Designing a nanobody against RelE

A tyrosine sits on a helix of the target, its aromatic ring set among small alanines, leucines and a few charged side chains. The target is RelE from Actinomycetes, the mRNA-degrading endonuclease of the RelBE toxin-antitoxin system, and the binder is a 124-residue nanobody. Every structure and binding outcome here is predicted by computer, and none is measured.

Target sequence: MTGQPAPYVLAITPTARRQLAEYLPEAVAAAAYEFITGPLLDSPQRVGKQLRPPLEDRYSARRGTYRVIYRIDDDSHTVTVVDVAHRRDAYRSGR

Starting nanobody: DVQLVESGGGLVQPGGSLRLSCAASGRTSSIDVMGWFRQAPGKEREFIGAINIVLDVTYYAVSEKGRFTISRDNSKNTLYLQMNSLRPEDTAVYYCAATRRYLRSNMEGRVDYWGQGTLVTVSS

Predicted structure:
Amino acid sequence: MTGQPAPYVLAITPTARRQLAEYLPEAVAAAAYEFITGPLLDSPQRVGKQLRPPLEDRYSARRGTYRVIYRIDDDSHTVTVVDVAHRRDAYRSGR
Amino acid sequence: DVQLVESGGGLVQPGGSLRLSCAASGRTSSIDVMGWFRQAPGKEREFIGAINIVLDVTYYAVSEKGRFTISRDNSKNTLYLQMNSLRPEDTAVYYCAATRRYLRSNMEGRVDYWGQGTLVTVSS
Repeated sequence: MTGQPAPYVLAITPTARRQLAEYLPEAVAAAAYEFITGPLLDSPQRVGKQLRPPLEDRYSARRGTYRVIYRIDDDSHTVTVVDVAHRRDAYRSGR
Repeated sequence: DVQLVESGGGLVQPGGSLRLSCAASGRTSSIDVMGWFRQAPGKEREFIGAINIVLDVTYYAVSEKGRFTISRDNSKNTLYLQMNSLRPEDTAVYYCAATRRYLRSNMEGRVDYWGQGTLVTVSS
């Protein structure tokens, strides 16, 4: 294992910022925040999957009760989080 | 290993304004949230508001009436509290606080680092 890359720089869109700060339940937001500021920035290609066209410029990482959608910009070494959603799998939804 | 130093306190007349500063030093890269508290004589410490530095989101205590504004400089190592339309009941020791954990609301019970405090006296 030669050389470990530096962690990516984090950017967060206004929508994702509001989801973390306001809309998500606090426990879910806290868990997502820890993932975003740690493992996601360490290995963004490994922790998620590239989405299919027409969204192939984005990745999705799923964890328990939440999902993070993000972009990877290798030229700027930046991960941009664009969406953080609560997964309703923990609730018995008929939908 | 994080040190918080408040400044800018002093004596001010009712209706006046004052800006407090909090300089953070040491291992500040582990700090995600910085905020302000105050404690008036004979009262419990009261949360004023905080900013999540990573998310760049500011939030205030529900009881805050909008006379105070929290901001920080571009370096993210200095936190400010702008206080306007000051009243005698704003007399208190003002404390800077910081924590490593994500918080949306009152930081009390979640603070990892406290400053020494700066006294603000509002009196004629």

Residues are numbered sequentially along each chain, not by an antibody scheme. At the start, all three of the nanobody's binding loops, or CDRs, meet that tyrosine, Tyr33. Asp32 in CDR1 touches it and hydrogen-bonds to it. Val54 and Leu55 in CDR2 rest against it, with Leu55 also reaching target Leu20.

In CDR3, Tyr102 lies across target Ala29, Ala30 and Tyr33 and hydrogen-bonds to the backbone of Leu20. Binder Arg104 hydrogen-bonds to the target backbone at Leu20, Ala21 and Leu24 while touching Ala21, Glu22 and Glu26. Each design is made from, and compared with, the best so far, called the current lead.

Does the binder attach better after Asp32Ile in CDR1?

Prediction: No, it attaches less well. Isoleucine cannot make aspartate's hydrogen bond to target Tyr33, which may explain the loss, although the variant has no reliable modelled position in which to check. The starting design remains the current lead.

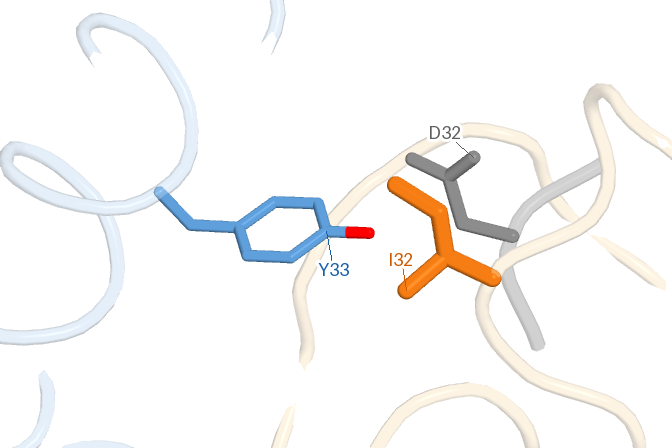
Asp32Ile beside target Tyr33, with the old side chain gray, the new one orange and the target residue blue. Dashes in these pictures mark polar contacts in a single prediction; the discussion ignores those that don't recur across predictions.

Do Tyr102Asp and Arg104Val, both in CDR3, damage the interface?

Prediction: Yes, binding likely suffers badly. Both side chains that bonded to the target backbone are replaced by short ones, and the binder cannot be placed with confidence. The pair is dropped, with neither mutation singled out.

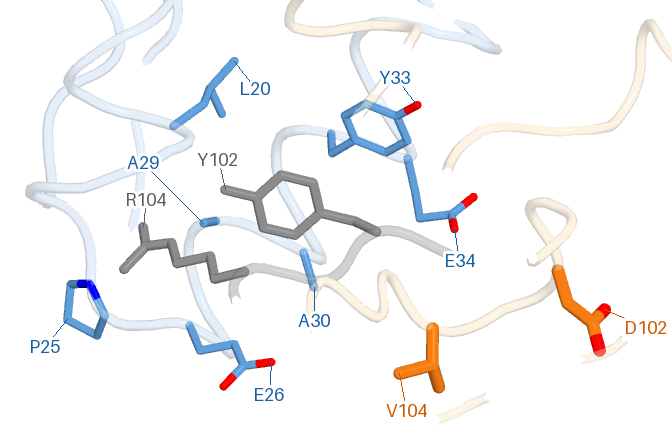
Tyr102Asp and Arg104Val laid onto the earlier pose, near target Leu20, Glu26, Ala29 and Tyr33.

With Val54Ile in CDR2, would the binder hold the target more firmly?

Prediction: No, about as firmly as before. Valine rests on target Tyr33, whereas isoleucine only grazes Leu10, Ile12 and Tyr33. The extra carbon seems to be tolerated without finding useful packing, so Val54 stays.

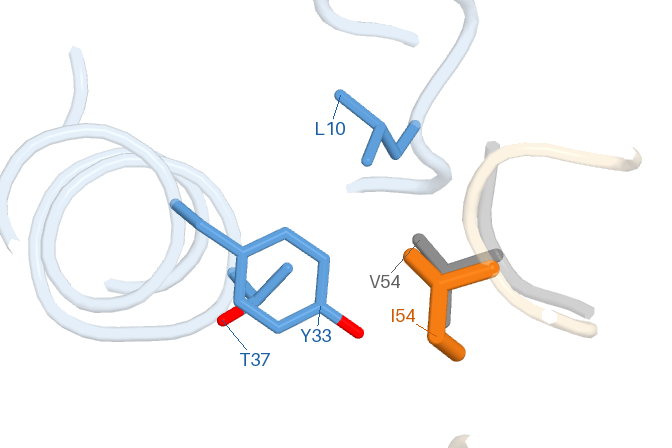
Val54Ile with target Leu10, Tyr33 and Thr37.

Does the Asp32Glu variant still hold on as well?

Prediction: No, it holds on less well. Glutamate keeps the negative charge but is one carbon longer, so the CDR1 contact with target Tyr33 may depend on reach. The variant's placement is too uncertain to confirm this, and it is set aside.

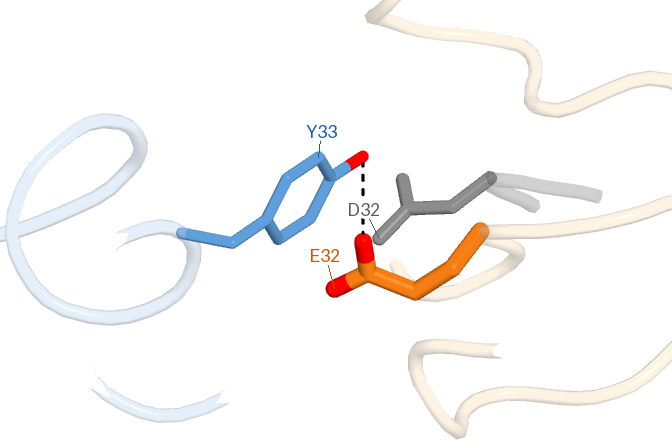
Asp32Glu beside target Tyr33.

Is attachment better after Tyr102Val and Arg104His?

Prediction: No, it is far weaker. Valine has no ring to spread over the target helix, and histidine lacks arginine's reach and multiple hydrogen-bond donors. Either could be responsible, and no dependable binding arrangement emerges. The current lead stands.

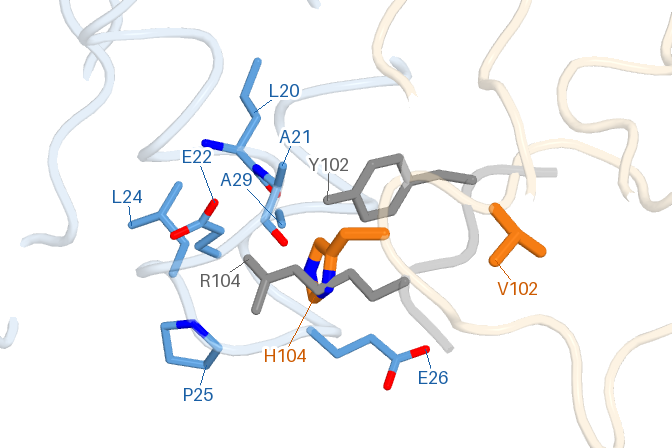
Tyr102Val and Arg104His near target Leu20, Ala21, Leu24 and Glu26.

Does Leu103Val in CDR3 harm the interface?

Prediction: No, it likely benefits binding greatly. Neither side chain touches the target steadily, and binder Arg104 even loses its packing against target Ala21, so the contacts do not explain the gain. Valine branches close to the backbone and may steady the loop between its two contacting neighbours. This design becomes the current lead.

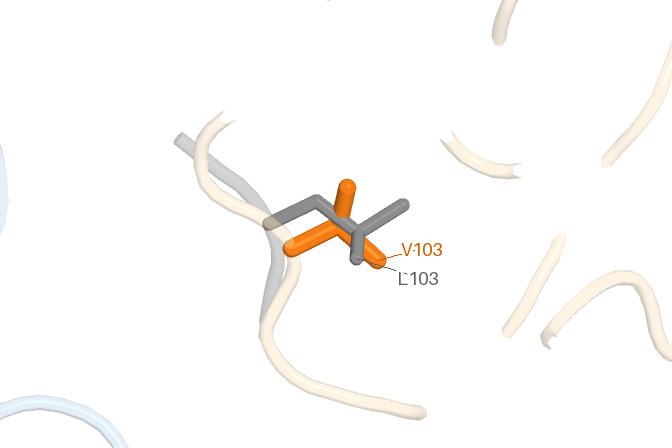
Leu103Val, with no target residue close enough to be drawn.

Would Asp32Ile together with Tyr102Phe give a firmer hold?

Prediction: No, a much looser one. Ile32 still touches target Tyr33, and Phe102 still covers target Ala29, Ala30 and Tyr33, but each loses its hydrogen bond. Binder Leu55 also leaves Tyr33. Binder Arg104 regains packing on target Ala21 and adds a backbone hydrogen bond to Glu26, apparently too little to compensate. The pair is dropped.

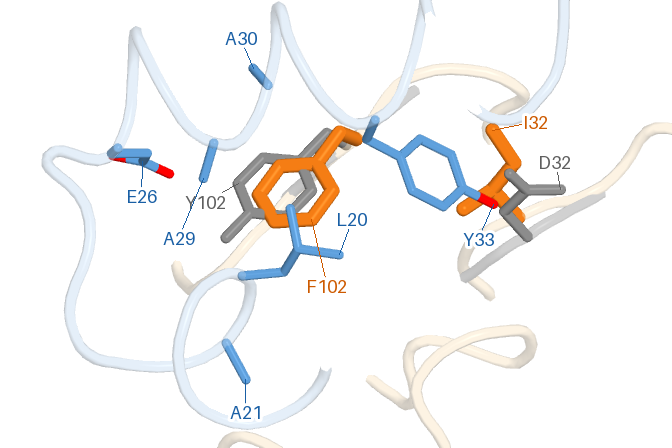
Asp32Ile and Tyr102Phe with target Leu20, Ala29, Ala30 and Tyr33.

Does a variant with Ile53Val in CDR2 and Tyr102Phe hold on as well as the current lead?

Prediction: No, it holds on less well. Binder position 53 makes no steady contact either way, while Phe102 lacks the hydroxyl that bonded to target Leu20. Elsewhere, binder Val57 meets target Arg17, and Arg104 shifts its packing from target Glu22 to Ala21. The missing bond is a plausible cause, though this pair cannot prove it. Neither mutation is kept.

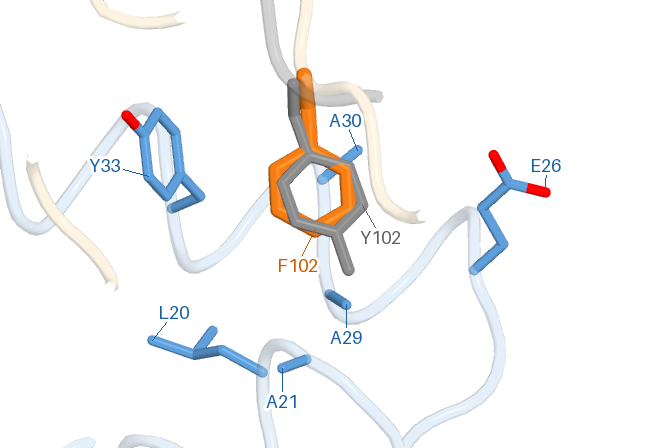
Tyr102Phe among target Leu20, Ala29, Ala30 and Tyr33.

With Val103 in place, does Asp32Ile alone improve attachment?

Prediction: No, the binder attaches far less well. Packing on target Tyr33 survives, and the only contact lost is the hydrogen bond to it. In these surroundings that polar link appears valuable, so Asp32 stays.

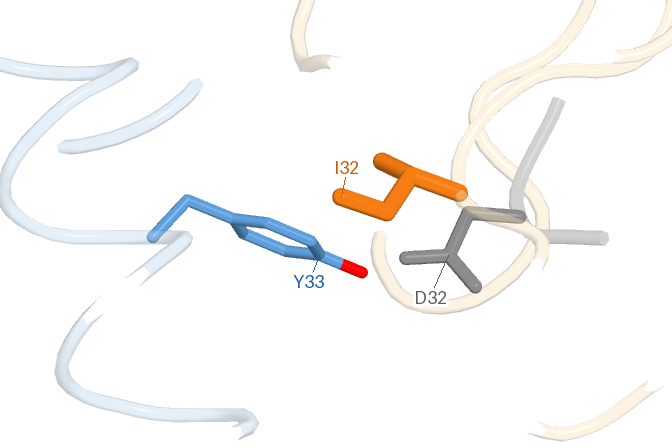
Asp32Ile next to target Tyr33.

Does Tyr102Phe alone damage the interface?

Prediction: Yes, binding likely suffers. The ring keeps its packing but loses the bond to target Leu20. Binder Arg104 now rests on target Ala21 without hydrogen-bonding to it, and leaves Glu22. The hydroxyl may help organize this corner of the current lead, which is retained.

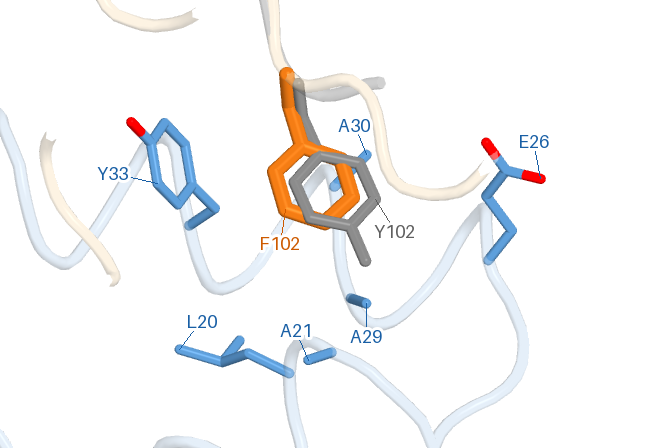
Tyr102Phe with target Leu20, Ala21, Glu26 and Tyr33.

Would the binder hold more firmly with Asp32Ile plus Asn52Leu in CDR2?

Prediction: Yes, more firmly. Ile32 rests on target Tyr33 without a hydrogen bond, and Leu52 makes no steady contact where asparagine brushed that ring. Binder Val57 gains target Arg17 as Leu55 leaves Tyr33. Binder Arg104 trades its hydrogen bond to target Ala21 for packing and adds a backbone bond to Glu26.

Because Asp32Ile alone does badly on the same lead, Asn52Leu makes the difference here. Perhaps the two nonpolar side chains suit each other better than isoleucine and asparagine do. Both join the current lead.

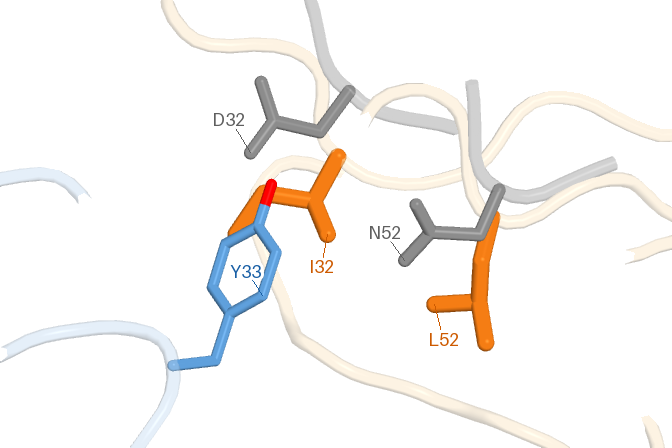
Asp32Ile and Asn52Leu with target Tyr33.

Does a variant with Tyr102Phe and Ser105Gly in CDR3 still hold on as well?

Prediction: Yes, and even better. Phe102 gives up the bond to target Leu20 but extends its packing to Glu26, which binder Ser105 had only grazed. Gly105 makes no steady contact, and binder Tyr59 gains a hydrogen bond to the backbone of target Ala21. Glycine may let the loop settle differently, but the lead has changed since Tyr102Phe was tried alone, so the credit cannot be divided. Both are carried forward.

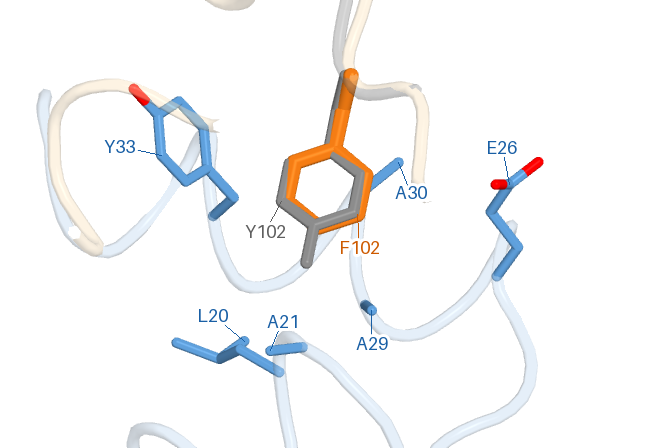
Tyr102Phe near target Glu26, Ala29, Ala30 and Tyr33.

Does the binder attach better after Leu55Ala and Tyr59Leu in CDR2?

Prediction: No, far less well. In the current lead, Leu55 lies against target Leu20 and Ala21 and makes a backbone hydrogen bond to Arg17, whereas alanine touches only target Leu10. Leu59 meets target Arg17 but loses tyrosine's bond to Ala21, and binder Tyr60 replaces Val57 against Ala21. The loop seems to shift, through either mutation or both, and the pair is dropped.

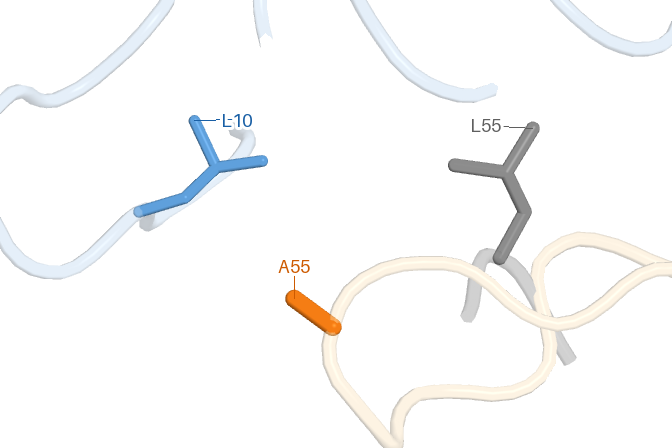
Leu55Ala near target Leu10, with the old binder laid onto the new pose.

Do Ile32Trp in CDR1 and Val54Lys in CDR2 harm the interface?

Prediction: Yes, binding likely suffers severely. Trp32 still touches target Tyr33, but Lys54 moves to target Thr37. Binder Leu55 returns to Tyr33, and Tyr59 loses its bond to target Ala21. Added bulk, added charge or both may unsettle the nonpolar packing around the ring. The current lead stands.

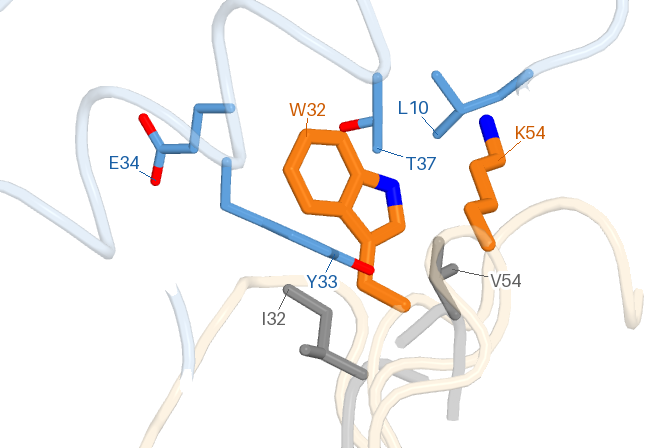
Ile32Trp and Val54Lys with target Leu10, Tyr33, Glu34 and Thr37.

Would Leu52Thr in CDR2 tighten the binder's hold?

Prediction: No, it loosens it greatly. Neither residue contacts the target steadily, yet binder Phe102 loses its contact with target Glu26. The effect is presumably indirect, with leucine supporting the loops in a way that smaller, polar threonine cannot. Leu52 stays.

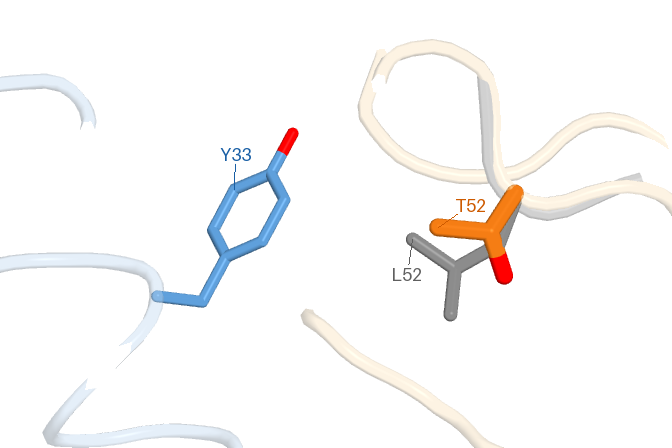
Leu52Thr with target Tyr33.

Does the Arg110Asn variant, changed in CDR3, hold on as well as before?

Prediction: Yes, about as well. Arginine's salt bridge with target Glu26 disappears, and asparagine makes no steady contact in its place. Salt bridges often add little because water also satisfies their charges, which may be the case here. With no gain, Arg110 stays.

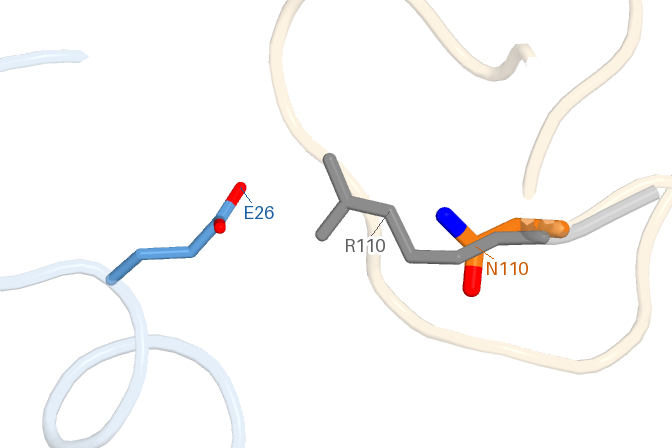
Arg110Asn beside target Glu26.

Is attachment better after Leu52Asn and Arg104Pro?

Prediction: No, it is far weaker. Proline has neither the side chain that bonded to the backbone of target Leu20 and Leu24 nor a backbone NH, and Asn52 undoes a helpful mutation. Both may contribute, but the binder cannot be reliably placed. Neither is kept.

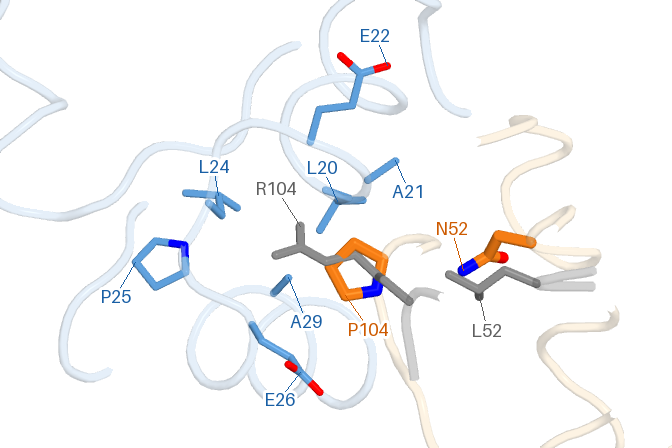
Leu52Asn and Arg104Pro with target Leu20, Ala21, Leu24 and Glu26.

Do Phe102Met and Arg104Gly damage the interface?

Prediction: Yes, binding likely suffers greatly. A flexible chain replaces the ring lying along the target helix from Glu26 to Tyr33, and glycine removes arginine's side chain altogether. No trustworthy arrangement results, the two effects cannot be separated, and the pair is dropped.

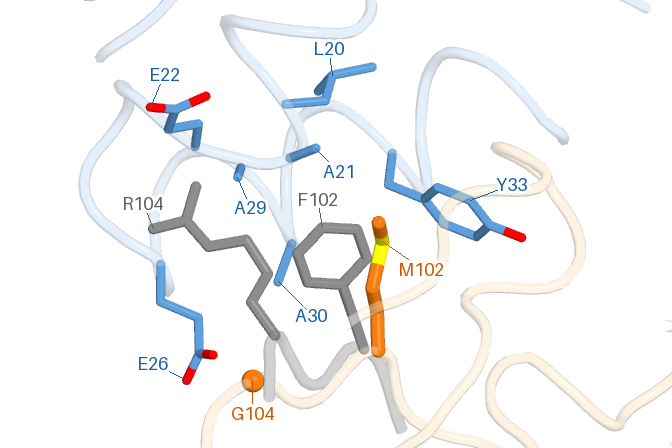
Phe102Met and Arg104Gly laid onto the earlier pose, near target Leu20, Glu26, Ala30 and Tyr33.

With Phe102Lys, would the binder hold on more firmly?

Prediction: No, far less firmly. Phenylalanine covers target Glu26, Ala29, Ala30 and Tyr33, a largely nonpolar surface that probably suits a flat ring better than a charged chain. The variant's position is too uncertain to show new contacts, and Phe102 stays.

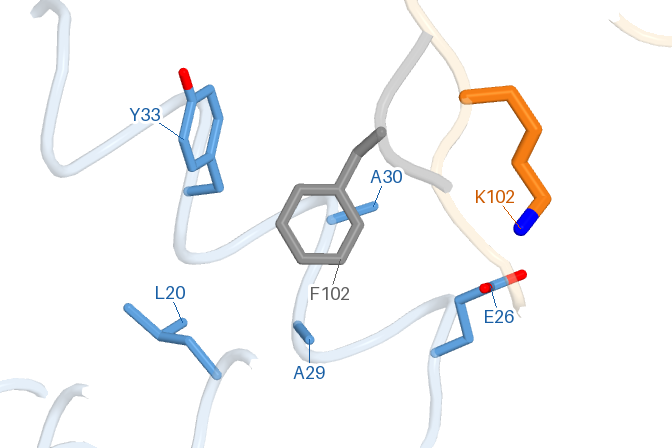
Phe102Lys laid onto the earlier pose, near target Glu26, Ala29, Ala30 and Tyr33.

The best design overall carries Asp32Ile, Asn52Leu, Tyr102Phe, Leu103Val and Ser105Gly. It is predicted to bind far better than the start, with a confidently modelled interface.

Final nanobody: DVQLVESGGGLVQPGGSLRLSCAASGRTSSIIVMGWFRQAPGKEREFIGAILIVLDVTYYAVSEKGRFTISRDNSKNTLYLQMNSLRPEDTAVYYCAATRRFVRGNMEGRVDYWGQGTLVTVSS

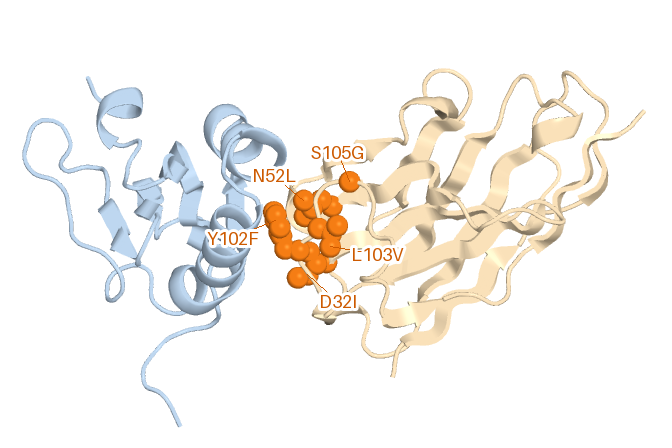
The whole final complex, with the target pale blue, the binder pale orange and side chains that differ from the start as orange spheres.

What does this target want from a binder? The predictions favor an aromatic ring at binder position 102, lying over target Ala29, Ala30 and Tyr33, with modest nonpolar side chains at binder positions 32 and 54 also meeting Tyr33. Context matters: isoleucine at 32 is favored only alongside Leu52, and phenylalanine displaces tyrosine at 102 only in a design that also has Ile32, Leu52 and Gly105. Leu52 and Val103 are strongly favored even though neither steadily touches the target.

Along the target stretch from Arg17 to Glu26, the predictions favor packing from binder Leu55 and Val57, and hydrogen bonds to the target backbone from Tyr59 and Arg104, although none of these four is changed on its own. The salt bridge from binder Arg110 appears dispensable.

In the binder, the predictions argue against lysine at 102 and a small polar residue at 52 when Ile32 is present. On the evidence of paired mutations only, they also argue against replacing Arg104, trimming Leu55 and Tyr59, or combining bulk at 32 with charge at 54.